# Changing a nanobody against a TNase-like protein

The target is a TNase-like domain-containing protein from Actinomycetota.

Target sequence: MSRPYRRNSHKTVQRLFLLVLVVGGASFSGWWLGEQSSTSTQKWRVTAVIDGDTIEVVRRSQHDIVRLLGVDTPETHHPTKPVGCFGPEASAFSTHYLLGQSVDLEDDVEHRDIYGRRLAYVFLGGRLFNDVLLRHGLARLLVIAPNRAHGRDFLDSELLARHQKRGLWAKCGDE

Starting nanobody, numbered sequentially along its chain: EVQLVESGGGVVQPGGSLRLSCVASRIISSGNNMAWYRQTPGNQRDWLATIDGGGVTAYADSVKGRFTVSRDNAKNTVYLQMNSLRPEDTALYYCRDAYNQYWGQGTLVTVSS

This is the structural model for those sequences.
Amino acid sequence: MSRPYRRNSHKTVQRLFLLVLVVGGASFSGWWLGEQSSTSTQKWRVTAVIDGDTIEVVRRSQHDIVRLLGVDTPETHHPTKPVGCFGPEASAFSTHYLLGQSVDLEDDVEHRDIYGRRLAYVFLGGRLFNDVLLRHGLARLLVIAPNRAHGRDFLDSELLARHQKRGLWAKCGDE
Amino acid sequence: EVQLVESGGGVVQPGGSLRLSCVASRIISSGNNMAWYRQTPGNQRDWLATIDGGGVTAYADSVKGRFTVSRDNAKNTVYLQMNSLRPEDTALYYCRDAYNQYWGQGTLVTVSS
């Protein structure tokens, strides 16, 4: 069992008020590169696609399981639920486009679910992949409070996929 | 807890080849993504390759073209064929089951004259 939660840096101890009386650290502050985040070091590598809406990502040996916000692909690997219609297709789609790629993660209000998975929007080359799944009929809308940042756009994308009979909307009953 | 057992590590000269195996103690379904990682002394663990249940693969740039991941689901085994080995490939090699989030114990590869 990996860490069920990740302690983010604590705010109060890291402020170092008294240690920073180093006259504003004016002498050396601008030269330090050790803490600098760059675009390439902030991206996450997709190292596994567990399900159409669930991936494993790695950055600098930090592992996370990401549950894509706002979408619900049909189940493929649940221990007690049957494989859902179009589930293998959604999983194959996510694998084809994400596996081995570098992505950006955007959090919403709630960062983790009760299972410790990271809840995030996934961007591949600037494209919001959560939305791509909806537009292709590979997922149903699933917006859960308080994580609503893209809720209206996702609803519009699902409705369009339904209207155009894409993916699961053509191949599965109206569940 | 599932146990993953890596084997096939050893000492090899630069330019040589090794084939690593990872055997799972329980059935790994065709849907499980299996991956190889390595860790050099004093460094973080690096992702090398993943193979999904359908045989789709992806590789880190550092090993692309030299390493090949494959699987035999009937034997619950994943392989890493390593060719054109270099001294910087010296590391402890780990297998990972991403679905169940398990690590193997590692097998040591040493590339030296």

All structures here are computed, so every effect on binding is a prediction rather than a measurement.

## Step 1: S29D, N32K, A58W and Q101N

When S29D, N32K, A58W and Q101N enter the starting design, predicted binding declines sharply. In the original binder, Ser29 and Asn32 of CDR1 graze target His77, Ala58 of CDR2 rests on target Leu99, and Gln101 of CDR3 lies against target Ile65. The variant cannot be placed reliably, and the new charges, added bulk and shortened amide cannot be judged separately.

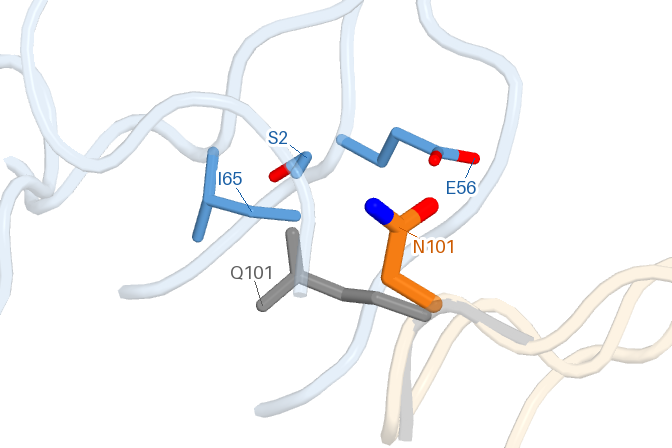
Q101N overlaid on the earlier pose near target Ser2, Glu56 and Ile65, with the old side chain gray, the new one orange and target residues blue. The close-ups each come from a single predicted structure, whose polar contacts are dashed; the discussion ignores those that don't recur across predictions.

## Step 2: V56E and R96H

Predicted binding after V56E and R96H: greatly reduced. The binder's Val56, in CDR2, sits against Thr95 in a target helix, while its Arg96, in CDR3, forms a salt bridge with target Glu56. Glutamate adds charge at a packing contact, and histidine is shorter than arginine and usually neutral. Either might explain why no dependable complex emerges, and the starting design stays.

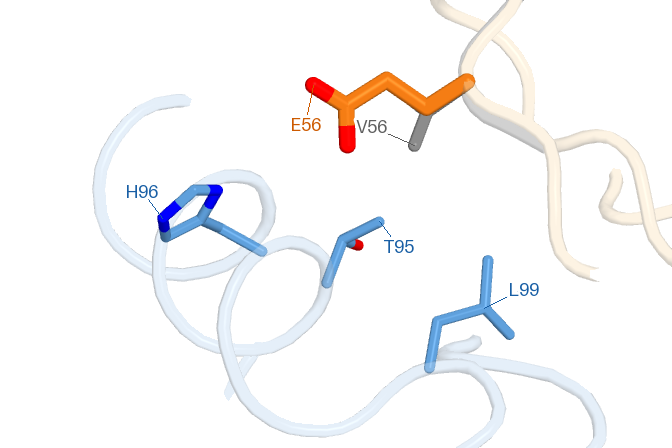
V56E overlaid on the earlier pose beside target Thr95, His96 and Leu99.

## Step 3: Y99N

The model suggests that Y99N leaves affinity higher than before. In the binder's CDR3, Tyr99 packs against target Ile50 and His77 and hydrogen-bonds to the His77 backbone. Asparagine keeps only the Ile50 contact, so the contacts do not explain the gain, though a small polar group may fit more easily than a ring. Y99N is carried forward into the best design so far.

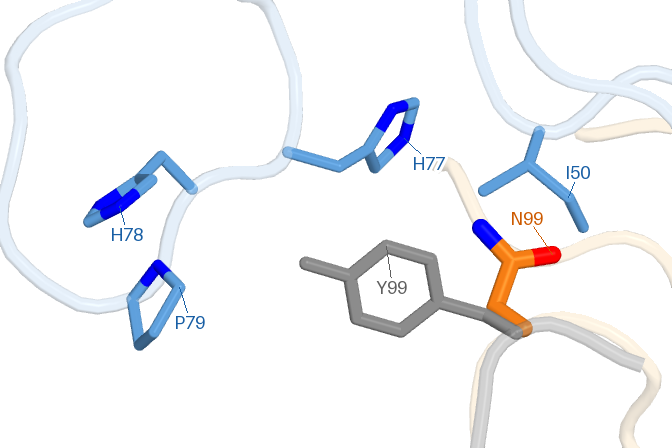
Y99N with target Ile50, His77, His78 and Pro79.

## Step 4: A98P

The binder is changed by A98P, with essentially no net effect on predicted binding. Its CDR3 residue Ala98 only brushes target Ala48, Ile50 and Glu56, whereas proline settles against Ala48 and Glu56. The ring evidently has room, but the closer packing brings no clear benefit, and alanine stays.

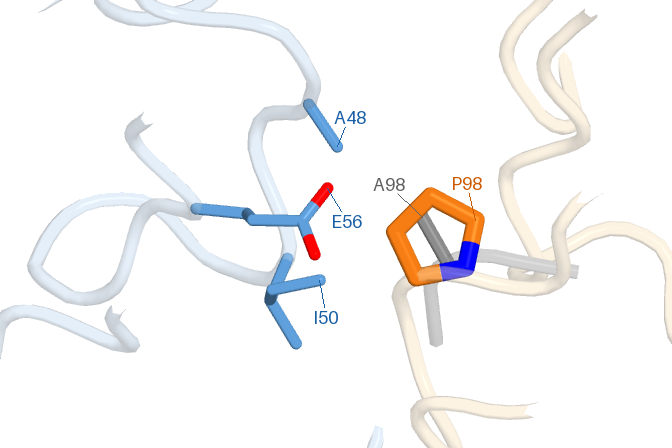
A98P with target Ala48, Ile50 and Glu56.

## Step 5: G31H and N99A

When G31H and N99A enter the best design so far, modeled binding drops steeply. The binder's Gly31, in CDR1, lies at the edge of target His77, and its Asn99 rests on target Ile50. Histidine adds a ring where there was no side chain, while alanine removes an amide. The variant has no trustworthy pose to show which matters, and both are dropped.

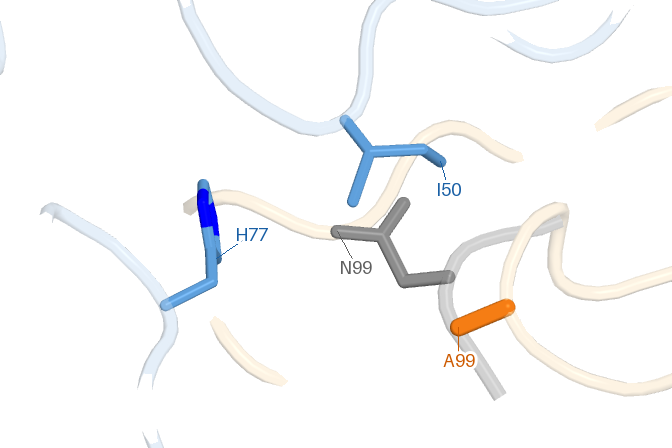
N99A overlaid on the earlier pose near target Ile50 and His77.

## Step 6: Q101Y

Predicted binding after Q101Y: much reduced. Both glutamine and tyrosine at this binder position pack against Ile65 on a target strand, so no lost contact accounts for the result. A rigid ring may suit the space less well than a flexible amide. Gln101 stays.

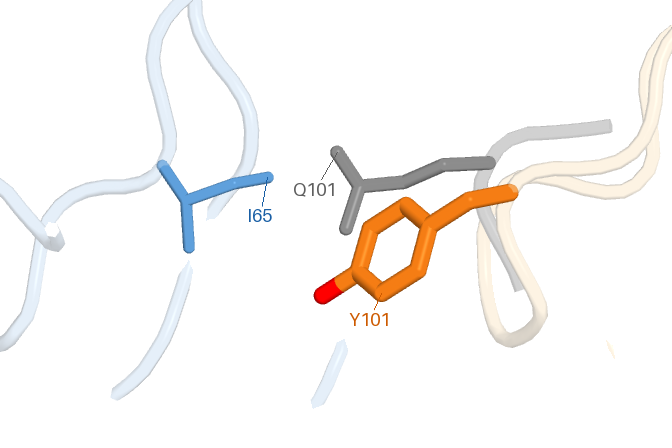
Q101Y beside target Ile65.

## Step 7: N33E

The model suggests that N33E leaves affinity far lower than before. The binder's Asn33, in CDR1, packs against target Ala48 and hydrogen-bonds to the backbone of target Val49. With glutamate, the binder finds no convincing position. A plausible reason is the cost of stripping water from a carboxylate beside this largely nonpolar strand. The change is discarded.

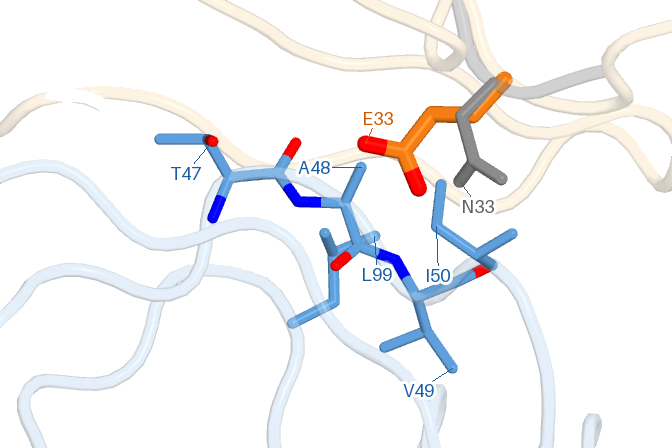
N33E overlaid on the earlier pose beside target Thr47, Ala48, Val49, Ile50 and Leu99.

## Step 8: N99L and Q101F

The binder is changed by N99L and Q101F, and what follows is a severe impairment of predicted binding. Its Asn99 and Gln101 lie against target Ile50 and Ile65, respectively. Hydrophobic replacements look like natural partners for isoleucines, yet the complex becomes uncertain. Shape or polarity may matter more than added hydrophobic surface at one or both sites, and the amides remain.

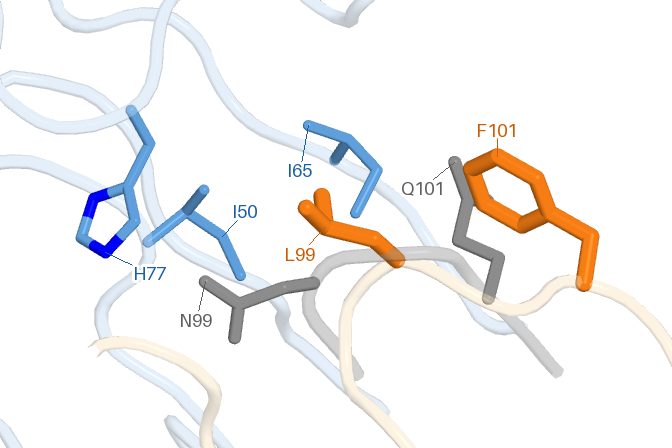
N99L and Q101F overlaid on the earlier pose with target Ile50, Ile65 and His77.

## Step 9: G31T and N33D

When G31T and N33D are introduced, binding is expected to decline sharply. Threonine adds a branched side chain near target His77. Aspartate keeps the shape of the binder's Asn33, but its charged side chain cannot donate a hydrogen bond to the target backbone. No reliable pose results. This echoes N33E, although threonine may share the blame, and neither is kept.

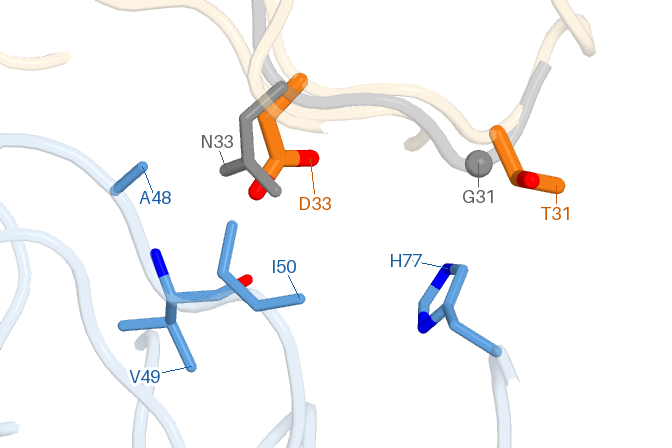
N33D and G31T overlaid on the earlier pose near target Ala48, Val49, Ile50 and His77.

## Step 10: T50Y

Predicted binding after T50Y: strongly reduced. The binder's Thr50, in CDR2, hydrogen-bonds to the backbone of target Thr47 and touches target Leu99. Tyrosine also has a hydroxyl, but holds it much farther out on a bulky ring, probably too far for the same bond. The variant cannot be positioned with confidence, so threonine stays.

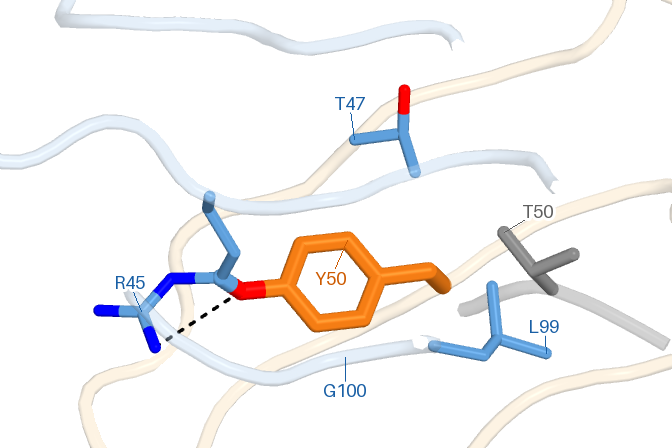
T50Y with target Arg45, Thr47, Leu99 and Gly100.

## Step 11: G31Y and A58R

The model suggests that G31Y and A58R leave affinity much lower than before. Both enlarge very small binder residues, Gly31 near target His77 and Ala58 against target Leu99. Crowding at either site, or arginine's charge beside a leucine, could explain why no settled complex appears. The pair is set aside.

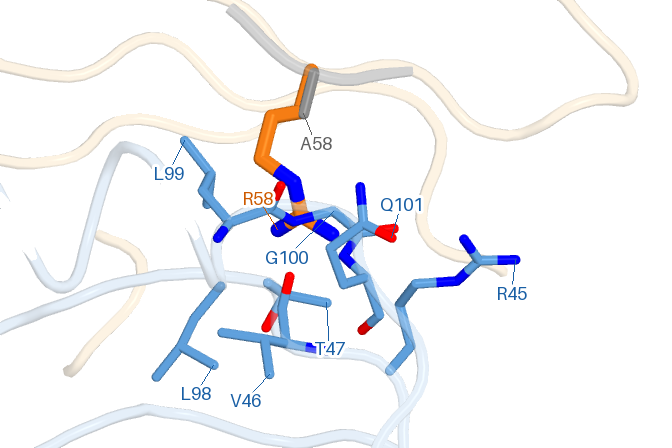
A58R overlaid on the earlier pose among target Arg45, Val46, Thr47, Leu98, Leu99, Gly100 and Gln101.

## Step 12: G31S, D52N, V56L and A58I

The binder is changed by G31S, D52N, V56L and A58I, and predicted binding is enhanced. Its Ser31 grazes target His77, as glycine did. In CDR2, Asn52 sheds aspartate's charge and brushes target Leu99 as well as Thr95. Leu56 packs against Leu99 where valine met Thr95, and Ile58 extends alanine's Leu99 contact to target Thr47 and Gly100.

Elsewhere, binder Asp46 gains a hydrogen bond to target Ser61, binder Trp47 reaches target Val58, and the backbone of binder Tyr59 bonds to target Arg45. The binder's Tyr37 and Trp103 leave target His63, and its Thr50 leaves Leu99. Better nonpolar packing around Leu99 is a reasonable explanation, but no single change can take the credit. All four are carried forward.

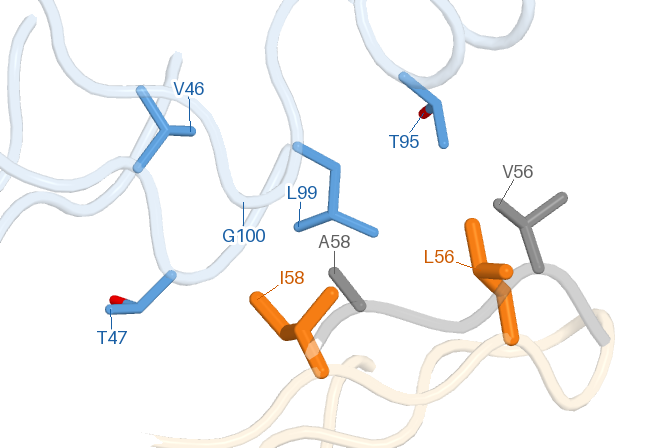
A58I and V56L with target Val46, Thr47, Thr95, Leu99 and Gly100.

## Step 13: Q101L

When Q101L enters the best design so far, predicted binding declines. Leucine still meets target Ile65, but the binder's nearby Asn99 loses its hold on target Ile50. Together with Q101Y, this suggests that touching Ile65 is not enough, and that the slender, polar glutamine suits the arrangement of CDR3 better. It is retained.

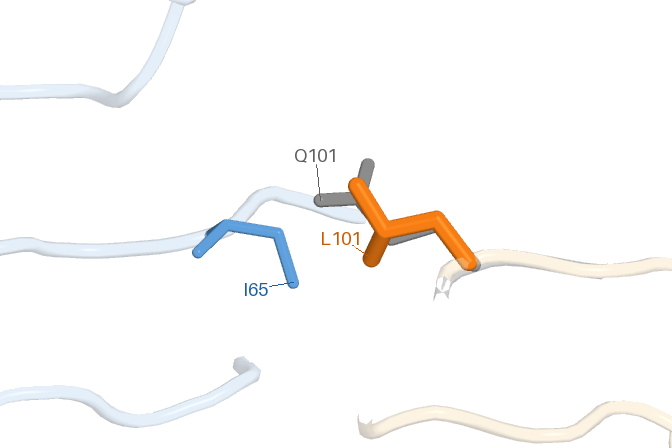
Q101L beside target Ile65.

## Step 14: S31G

Predicted binding after S31G: about the same. The binder's Ser31 has only a glancing contact with target His77, and glycine has no persistent contact at all. This reversal suggests that serine contributed little to the gain in step 12. With nothing to choose between them, serine stays.

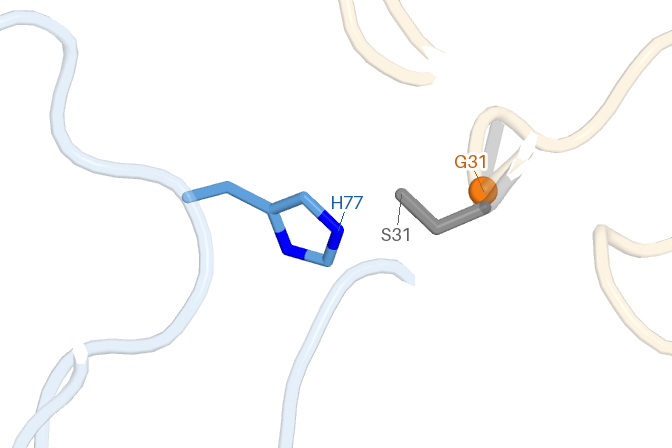
S31G near target His77.

## Step 15: S31Q and N99F

The model suggests that S31Q and N99F leave affinity far lower than before. Glutamine lengthens the binder's side chain near target His77, while phenylalanine replaces the amide against target Ile50. No credible pose is found. The result fits the earlier preference for asparagine over tyrosine, but position 31 could also be responsible. Both are dropped.

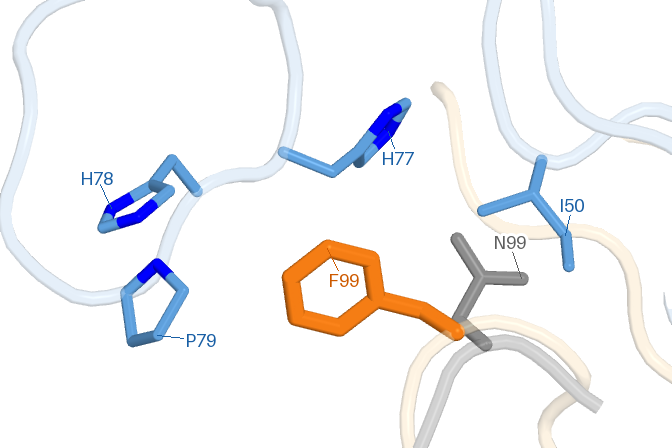
N99F with target Ile50, His77, His78 and Pro79.

## Step 16: N33H, R96H, N99H and Q101Y

The binder is changed by N33H, R96H, N99H and Q101Y, and predicted binding is impaired. Its His33 keeps the Ala48 contact and Val49 backbone bond while adding packing against target Val49 and Leu99. Its His99 still meets target Ile50, reaches His77, and bonds to the backbone of Val49 and Ile50. Binder Tyr101 touches target Ile50 as well as Ile65, and binder Tyr37 returns to target His63.

Against these additions, binder His96 offers target Glu56 only a hydrogen bond in place of a salt bridge. That trade, or the tyrosine that fared poorly alone, may outweigh the extra contacts. None of the changes is kept.

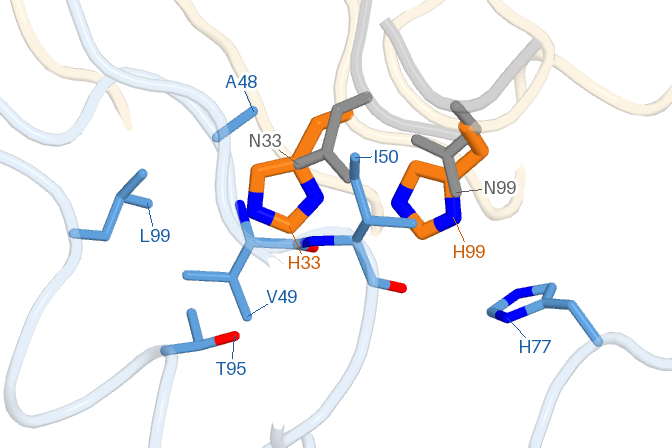
N33H and N99H with target Ala48, Val49, Ile50, His77, Thr95 and Leu99.

## Step 17: I58Q

When I58Q is introduced, modeled binding falls sharply. The binder's Ile58 fits against target Thr47, Leu99 and Gly100, whereas the glutamine variant has no dependable pose. Since alanine was also tolerated here, the patch probably prefers a compact hydrocarbon to a longer polar group. Isoleucine stays.

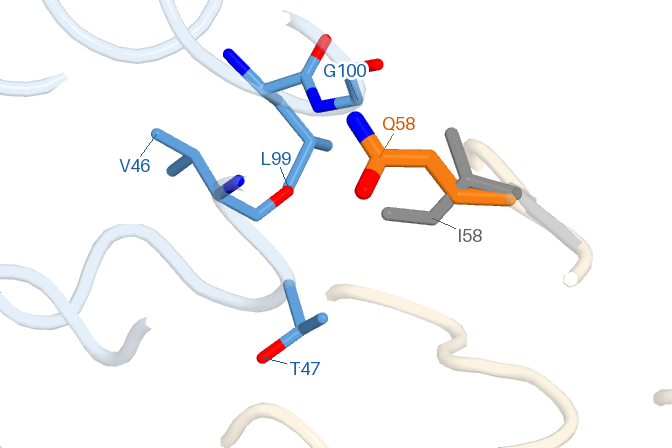
I58Q overlaid on the earlier pose near target Val46, Thr47, Leu99 and Gly100.

## Step 18: N33P and A98P

Predicted binding after N33P and A98P: improved. The binder's Pro33 gives up asparagine's bond to the target Val49 backbone and packs against Ala48 and Ile50. Its Pro98 sits firmly against target Ala48, Ile50 and Glu56, which alanine only skimmed. Binder Asn52 now bonds to the Val49 backbone, binder Tyr37 bonds to target Glu56, and binder Thr50 reaches target Ala48.

The prolines may suit this nonpolar strand while stiffening their loops. A98P alone was neutral in an earlier design, which points to N33P or the combination, though N33P is never tried alone. Both are kept.

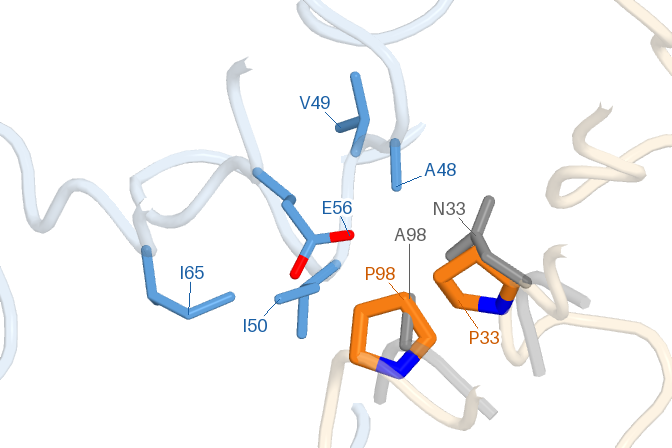
A98P and N33P with target Ala48, Val49, Ile50, Glu56 and Ile65.

## The resulting design

The best design overall carries G31S, N33P, D52N, V56L, A58I, A98P and Y99N. It has a confidently modeled interface and is predicted to bind far better than the starting nanobody.

Final sequence: EVQLVESGGGVVQPGGSLRLSCVASRIISSSNPMAWYRQTPGNQRDWLATINGGGLTIYADSVKGRFTVSRDNAKNTVYLQMNSLRPEDTALYYCRDPNNQYWGQGTLVTVSS

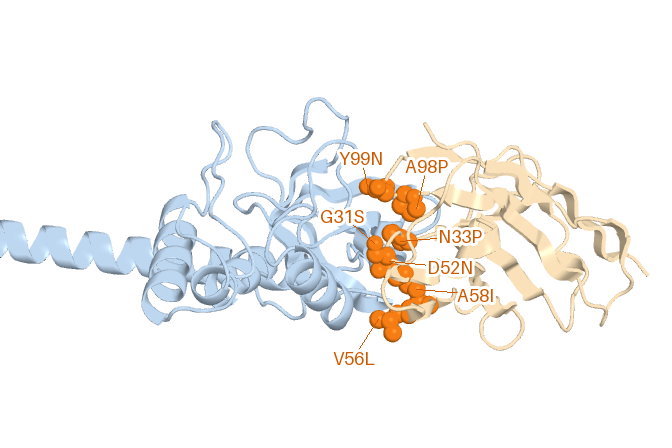
The whole final complex, with the target pale blue, the binder pale orange and side chains that differ from the start as orange spheres.

## What this target wants from a binder

The predictions favor compact nonpolar packing on two target patches. Binder Pro33 and Pro98 cover Ala48 and Ile50, while binder Leu56 and Ile58 gather around Leu99. These residues arrived in groups, so their individual shares remain uncertain. The binder's framework extends the interface, with Trp47 against target Arg45, Thr47 and Val58, and Trp103 against target His63.

The favored polar contacts are short and well placed: binder Thr50 and Asn52 bond to the backbone of target Thr47 and Val49. Target Glu56 pairs with binder Arg96 and Tyr37. Beside target Ile50 and Ile65, the predictions prefer the amides of binder Asn99 and Gln101 to the alternatives tried. Binder position 31 accepts glycine or serine, the latter bonding to target His77 in the final model.

On the binder, the predictions argue most directly against glutamate at 33, tyrosine at 50 or 99, glutamine at 58, and tyrosine or leucine at 101. Larger residues at 31, aspartate at 33, bulky residues at 58 and histidine at 96 also look unfavorable, but appear only in combinations. Throughout, the predictions favor a side chain that fits its site over one that simply touches more of the target.